A helical minibinder against a DUF4124 domain-containing protein

The surface that this binder covers, on a DUF4124 domain-containing protein from Muribaculaceae, has three parts. A leucine-rich helix near the target's N-terminus offers a long nonpolar face. The loop that follows presents backbone groups and charged side chains, and a patch of strands and connecting loops supplies aromatic rings, threonines and more exposed backbone.

The target sequence is: MKTGKSHLLPLILGLLICLSCERSGYYNDDQRKRLDLLTATRWTEQSTDSHDPENPIECRQSWSFDKKGKASVTYKWTDKDGNTTYNETQYYDWTFTTENFAVIYLYSATHGDLFWLIEKLTADELRVKAAVMDPVLNPTIPQRRIVLQATMR

The starting minibinder, 94 residues long, is: SSLYYEVKDFKMKSAAYIAIIKILLYLIEETEEEIKEKEEEEDKSEENKKEIKELKEELKEIKALLILALILFIRNHYRFFKENGPVLARLANQ

Here is the predicted structure of the unmutated complex.
């Protein structure tokens, strides 16, 4: 009963149904691994500000990334006596901007834009070069290295 | 969250919808031409009338798929720009 064209119609309908699905799970193994590593733990950098050697300040920043594209950082400064002299949490949106998930774009209406070029991402270490402009598009942009250690969520 | 993947997925789906729309438009033209040819034949048999009726029903099916494809094409654009428009605008102002 049906013509040759009618064999195509179920295939076309099937394609339309497949295309109508929300995209998920199209990450390759390397992309999935990077996403899971980035979002599994907090990432903490600890340093000491010793410009006044009688009053060293411990400076801590602790980052968290979720899979919905939200990130936060908590800054905490502690003096030698154990007093907290600064404690602030800032919120960002984040996304990967390259195919290999090598660049984290962090952006906030109140805190501006930041690009992290990932140099190393393991279960224990996140090492990045931070820039205020996309370093793939602007290779000469000044970049500052940040080494963060995985900490408990 | 990957803006790269969101853009890649959008481009792939948009191209696929356009290709499907073009195929459906071609099938509509071919089916309409077949109907015209059979109606212009001086064969008034019940078999010829049945074939014309079947082609007209098939044409309705093809047109329904075209409408669906157009709706899905538009929905894909709306979703993409609703979700990603702000970040794309922010990057463009760099």
């Amino acid at each position: 009963m049906k013509t040759g064209k009618s064999h195509l119609l179920p295939l076309i309908l099937g394609l339309l149904i497949c295309l109508s699905c929300e995209r998920s799970g199209y990450y390759n193994d390397d992309q999935r691994k990077r996403l899971d590593l980035l979002t599994a733990t907090r990432w903490t950098e600890q340093s000491t500000d010793s410009h006044d050697p009688e009053n060293p300040i411990e400076c801590r920043q602790s980052w968290s990334f979720d899979k919905k594209g939200k990130a936060s950082v908590t800054y905490k400064w502690t003096d030698k006596d154990g007093n907290t002299t600064y404690n602030e949490t800032q919120y960002y949106d984040w996304t990967f901007t390259t195919e290999n998930f090598a660049v984290i774009y962090l952006y906030s209406a109140t805190h501006g834009d930041l690009f992290w070029l990932i140099e190393k991402l393991t279960a224990d270490e996140l090492r990045v070069k931070a820039a205020v402009m996309d370093p793939v598009l602007n290779p000469t942009i000044p970049q500052r290295r940040i080494v963060l250690q995985a900490t408990m969520r | 969250s990957s803006l790269y993947y969101e853009v890649k997925d959008f481009k792939m789906k948009s191209a696929a919808y356009i290709a499907i729309i073009k195929i459906l438009l071609y099938l509509i033209e071919e089916t309409e031409e077949e109907i015209k040819e059979k109606e212009e034949e001086e064969d008034k048999s019940e078999e010829n009338k049945k074939e014309i009726k079947e082609l007209k029903e098939e044409l309705k099916e093809i047109k329904a798929l075209l409408i669906l494809a157009l709706i899905l094409f538009i929905r894909n654009h709306y979703r993409f720009f609703k979700e990603n428009g702000p970040v794309l605008a922010r990057l463009a102002n760099q």

None of the binders described here has been made or assayed, and their structures and effects on binding are all predictions.

The binder has two helices. Its A16, Y17, I20, L24 and L27 on the first, and I62, L65, L68, A69 and L72 on the second, lie along the target helix. Its N-terminal residues form hydrogen bonds with target W94, T95 and F96, while its C-terminal end rests on target Y105, Y107 and F115. Each variant carries one mutation, chosen by a script, and is compared with the incumbent, the best design up to that point.

L27Q, in the binder's first helix, leaves predicted binding about the same. The leucine lies against target K5 and L8, whereas glutamine keeps only the contact with L8. This end of the nonpolar face appears to tolerate a polar side chain. The starting design remains the incumbent.

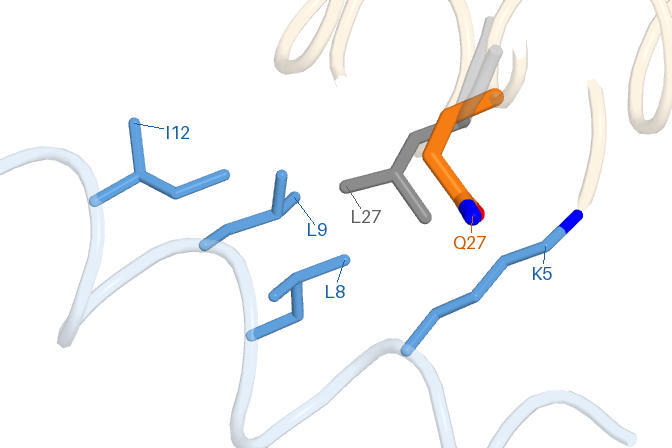
Binder mutation L27Q, with the old side chain in gray, the new one in orange, and target K5, L8, L9 and I12 in blue. These views use one predicted model apiece and draw its polar contacts as dashes; the discussion ignores those that don't recur across predictions.

With I23V, one turn earlier, the modelled interaction is essentially unchanged. Isoleucine only grazes target I12, and the smaller valine does likewise, so there is little packing to lose. Elsewhere, binder Y5 gives up its hydrogen bond to the backbone of target Y26 at no evident cost. The mutation is not kept.

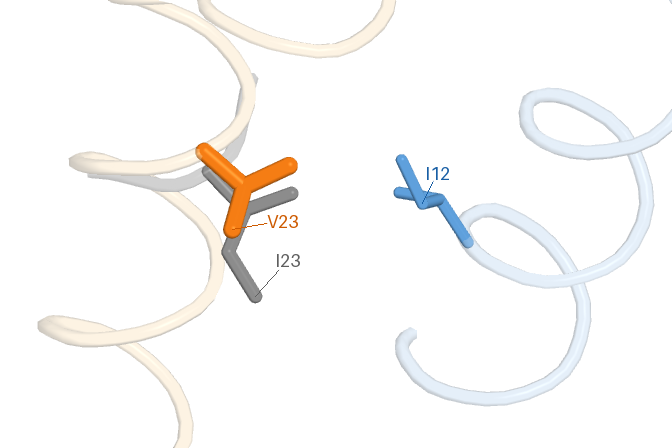
Binder mutation I23V beside target I12.

E34R reverses a charge farther along the first helix and is predicted to make little difference to binding. The glutamate forms a salt bridge with target K5, while arginine finds no lasting partner. Binder E30 pairs with K5 in its place, which may offset the loss. The incumbent stands.

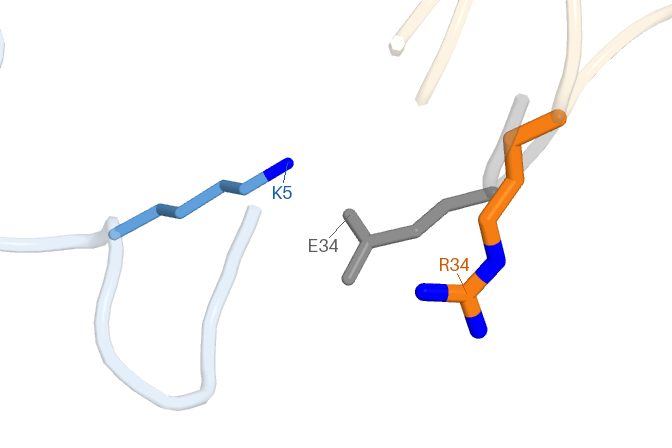
Binder mutation E34R near target K5.

E34Y also leaves the modelled interaction about where it was. Tyrosine makes no stable contact with the target, and this time no substitute bridge to K5 appears. Taken together, the two variants suggest that the bridge contributes little, as is common for ion pairs exposed to water. E34 stays.

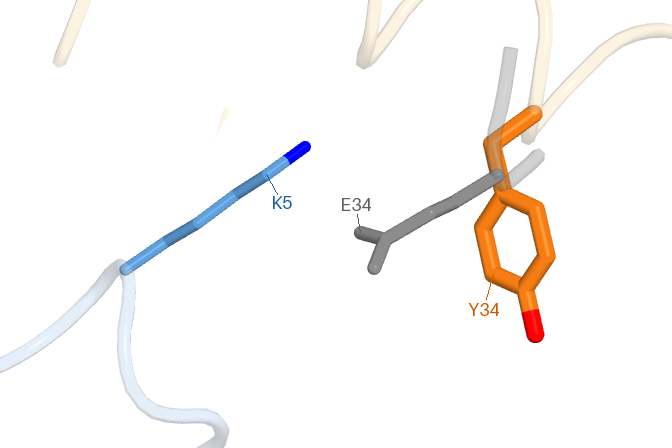
Binder mutation E34Y near target K5.

Y4R, at the start of the first helix, is predicted to impair binding. The tyrosine rests against T98 and E99 in a target loop and forms a hydrogen bond with E99. Arginine still lies against both, but its hydrogen bond goes to the backbone of target T97, and binder K8 forms a salt bridge with E99. A positive charge might seem well suited to a site beside a glutamate, yet the flat ring and hydroxyl of tyrosine apparently fit this loop better. The tyrosine is retained.

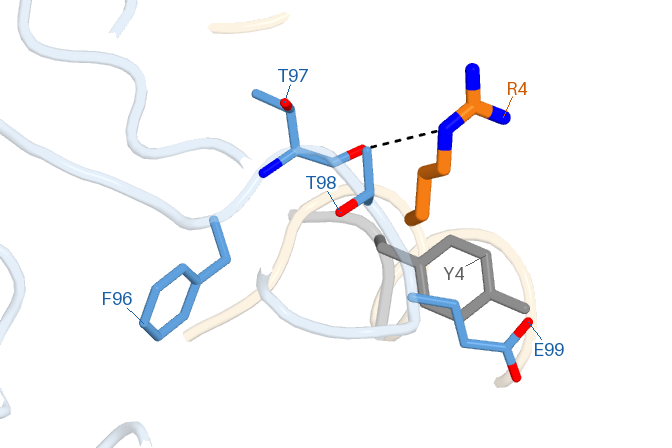
Binder mutation Y4R with target F96, T97, T98 and E99.

K8I, a turn along the same helix, has no appreciable effect on predicted binding. In the incumbent the lysine only brushes target E99, and isoleucine makes no persistent contact. So marginal a contact seems dispensable, and the incumbent is unchanged.

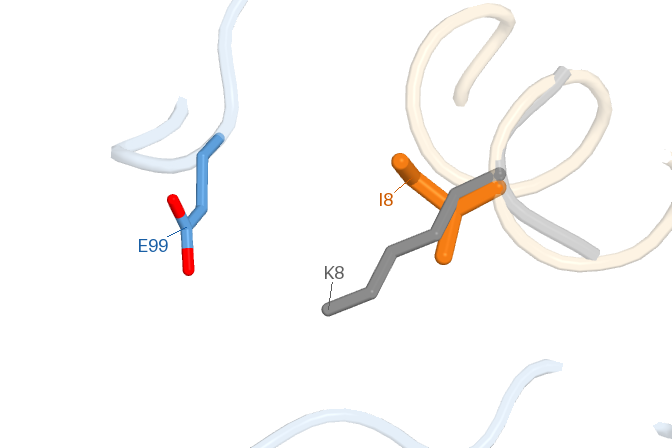
Binder mutation K8I near target E99.

In the second helix, K50E makes the modelled interaction neither stronger nor weaker. Neither lysine nor glutamate engages the target consistently, which probably explains why the charge reversal goes unnoticed. It is not carried forward.

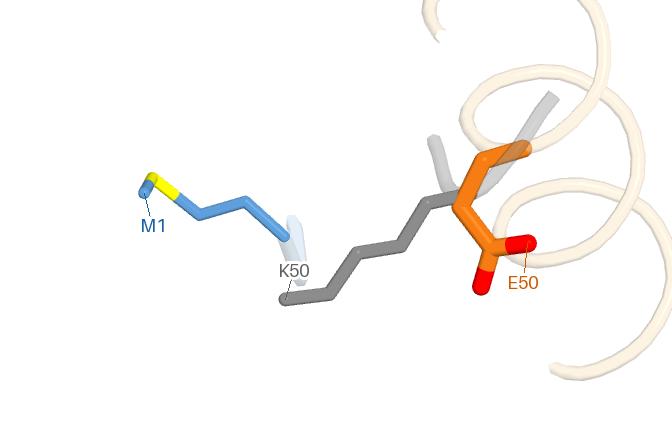
Binder mutation K50E, shown with target M1.

Predicted binding holds level with E54D. The glutamate, also in the second helix, just reaches target M1, and aspartate, shorter by one methylene group, loses that faint contact. The incumbent keeps its glutamate.

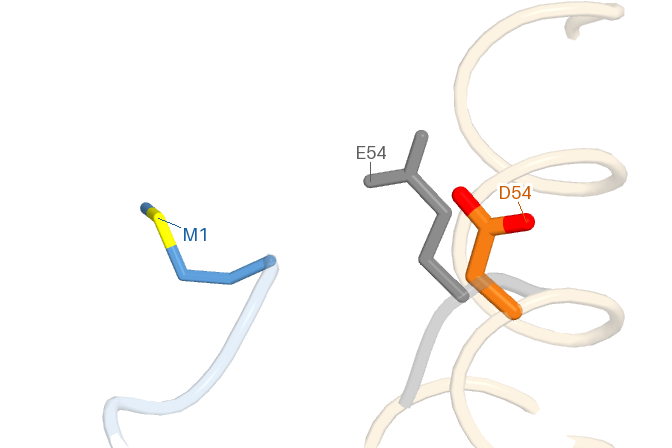
Binder mutation E54D, shown with target M1.

L68F brings no clear change in the modelled interaction. Leucine at this second-helix position sits against target L16, and the larger phenylalanine spans both L13 and L16. The nonpolar face evidently has room for a ring here, but touching more of the target does not by itself make a better design. The mutation is set aside.

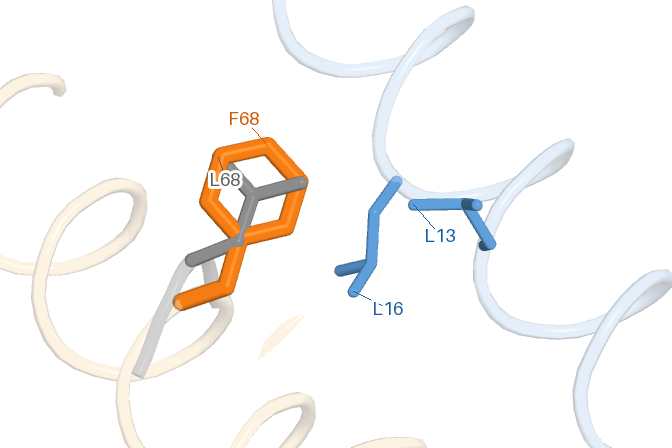
Binder mutation L68F with target L13 and L16.

The E54Y variant is predicted to bind about as well as the incumbent. Tyrosine exchanges the glancing contact with target M1 for packing against target K2. Chain ends are often mobile, which may be why a contact there earns nothing. The variant is not adopted.

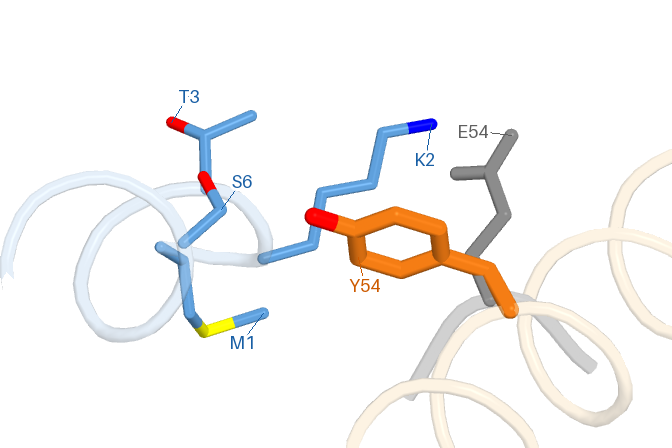
Binder mutation E54Y with target M1, K2, T3 and S6.

E54T likewise leaves predicted binding much as it was. Threonine has no regular contact with the target. Elsewhere, binder Y5 loses its hydrogen bond to the backbone of target Y26, and binder L27 loses its contact with target K5. Position 54 thus seems indifferent to acidic, aromatic and small polar side chains, and E54 remains.

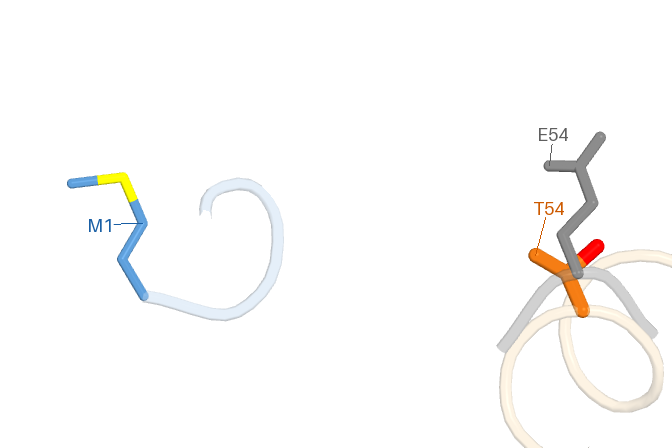
Binder mutation E54T, shown with target M1.

M12V, in the first helix, is neutral for the modelled interaction. Methionine skims target L19, and the shorter valine does not hold even that contact. The position appears to lie at the margin of the interface, and the starting design is still the incumbent.

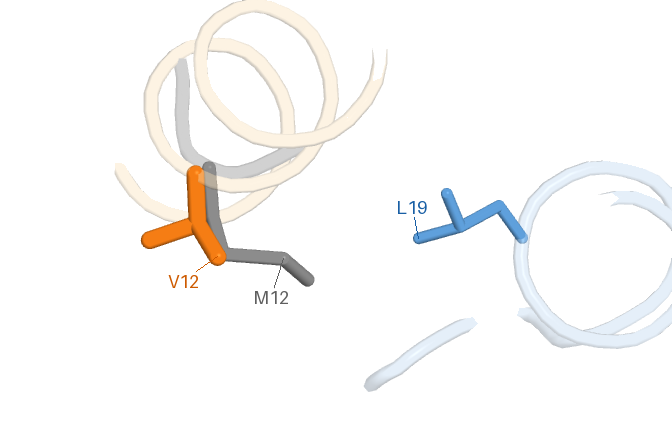
Binder mutation M12V near target L19.

With S1N, at the binder's N-terminus, the modelled interaction gets stronger. Serine forms a hydrogen bond to the backbone of target W94 and pairs its own backbone with that of F96. Asparagine preserves both bonds, settles against target G69, W94 and T95, and adds a hydrogen bond from its backbone to target Y27. The somewhat larger amide side chain plausibly fills space beside the strand without disturbing the backbone pairing. This variant becomes the incumbent.

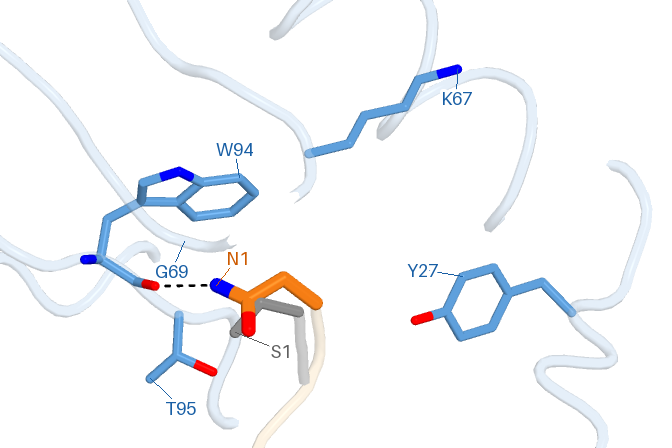
Binder mutation S1N with target Y27, K67, G69, W94 and T95.

A69I, in the second helix of the new incumbent, makes the modelled interaction much weaker. Alanine sits against target L16, whereas isoleucine, despite its size, hardly reaches it. Contacts also shift far from the mutation. Binder Y17 loses its hydrogen bond to the backbone of target L19, and binder Y5 leaves target G25 and the backbone of Y26 for Q31 and F101. A likely reading is that the branched side chain does not fit where the helices meet and alters how the binder sits. Alanine is kept.

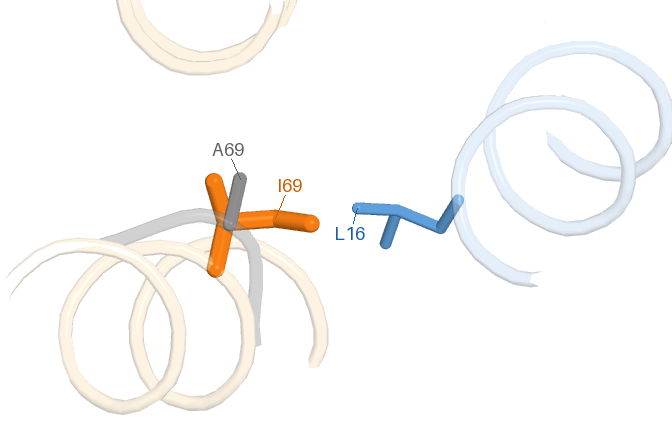
Binder mutation A69I beside target L16.

A69Y is predicted to impair binding severely as well. The binder can no longer be placed reliably on the target, so no contacts can be assigned to the tyrosine in place of alanine's contact with target L16. That both an aliphatic and an aromatic replacement fare so poorly points to size as the problem. The S1N design remains the incumbent.

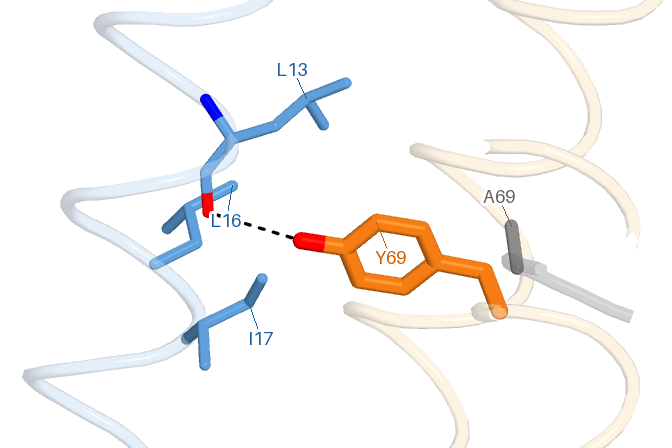
Binder mutation A69Y with target L13, L16 and I17.

N1R weakens the modelled interaction. Arginine maintains the backbone pairing with target F96 and bonds through its backbone to T95, but it loses asparagine's hydrogen bonds to Y27 and W94 and its packing against G69, W94 and T95. A salt bridge between binder R79 and target E22 also disappears. The site seems to suit a compact, neutral amide better than a long, charged side chain, and asparagine stays.

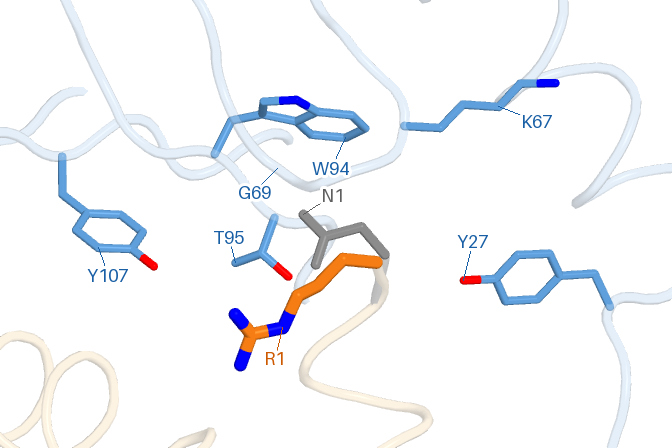
Binder mutation N1R with target Y27, K67, G69, W94, T95 and Y107.

L3I, where the first helix begins, is predicted to improve binding. Like leucine, isoleucine lies against target T95 and uses its backbone to bond with T95 and the backbone of F96, but it also reaches T97. Branching closer to the backbone may let it cover both threonines. Meanwhile binder K8 gains a salt bridge with target E99, and binder K13 loses contact with target L19. The same bridge appears in the unfavorable Y4R variant, so it is no guarantee of a gain. L3I joins S1N in the incumbent.

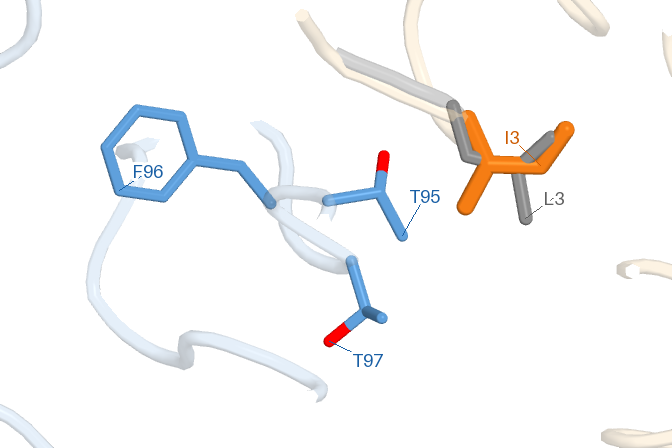
Binder mutation L3I with target T95, F96 and T97.

The best design overall carries S1N and L3I, and its modelled interaction is much stronger than that of the starting design, with an interface that is predicted with confidence.

Its sequence is: NSIYYEVKDFKMKSAAYIAIIKILLYLIEETEEEIKEKEEEEDKSEENKKEIKELKEELKEIKALLILALILFIRNHYRFFKENGPVLARLANQ

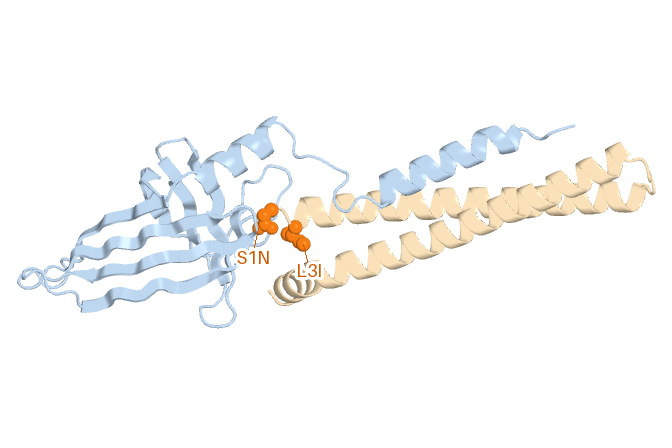
The whole final complex, with the target in pale blue, the binder in pale orange, and the side chains changed by S1N and L3I as orange spheres.

The predictions favor a binder whose N-terminus fits closely along target residues W94 to E99, with backbone hydrogen bonds to T95 and F96. Among the side chains tried, the preferred ones are a compact amide, asparagine, at binder position 1, the beta-branched isoleucine at position 3, and tyrosine at position 4. Arginine at either 1 or 4 is predicted to impair binding, even though position 4 lies beside an acidic residue.

Along the target helix, the favored design presents a largely nonpolar face to L8, L9, I12, L13, L15, L16 and L19. Binder position 69, opposite target L16, should stay small, since bulk there brings the largest predicted losses, while neighboring position 68 accepts leucine or phenylalanine. The design also keeps binder V87, R90, L91 and Q94 against the target's aromatic patch and D113, although no variant tests their contribution. The substitutions tried at binder positions 8, 12, 23, 27, 34, 50 and 54 scarcely alter predicted binding. What the predictions reward on this target is a closer side-chain fit beside the paired backbone at F96, together with an uncrowded contact at L16.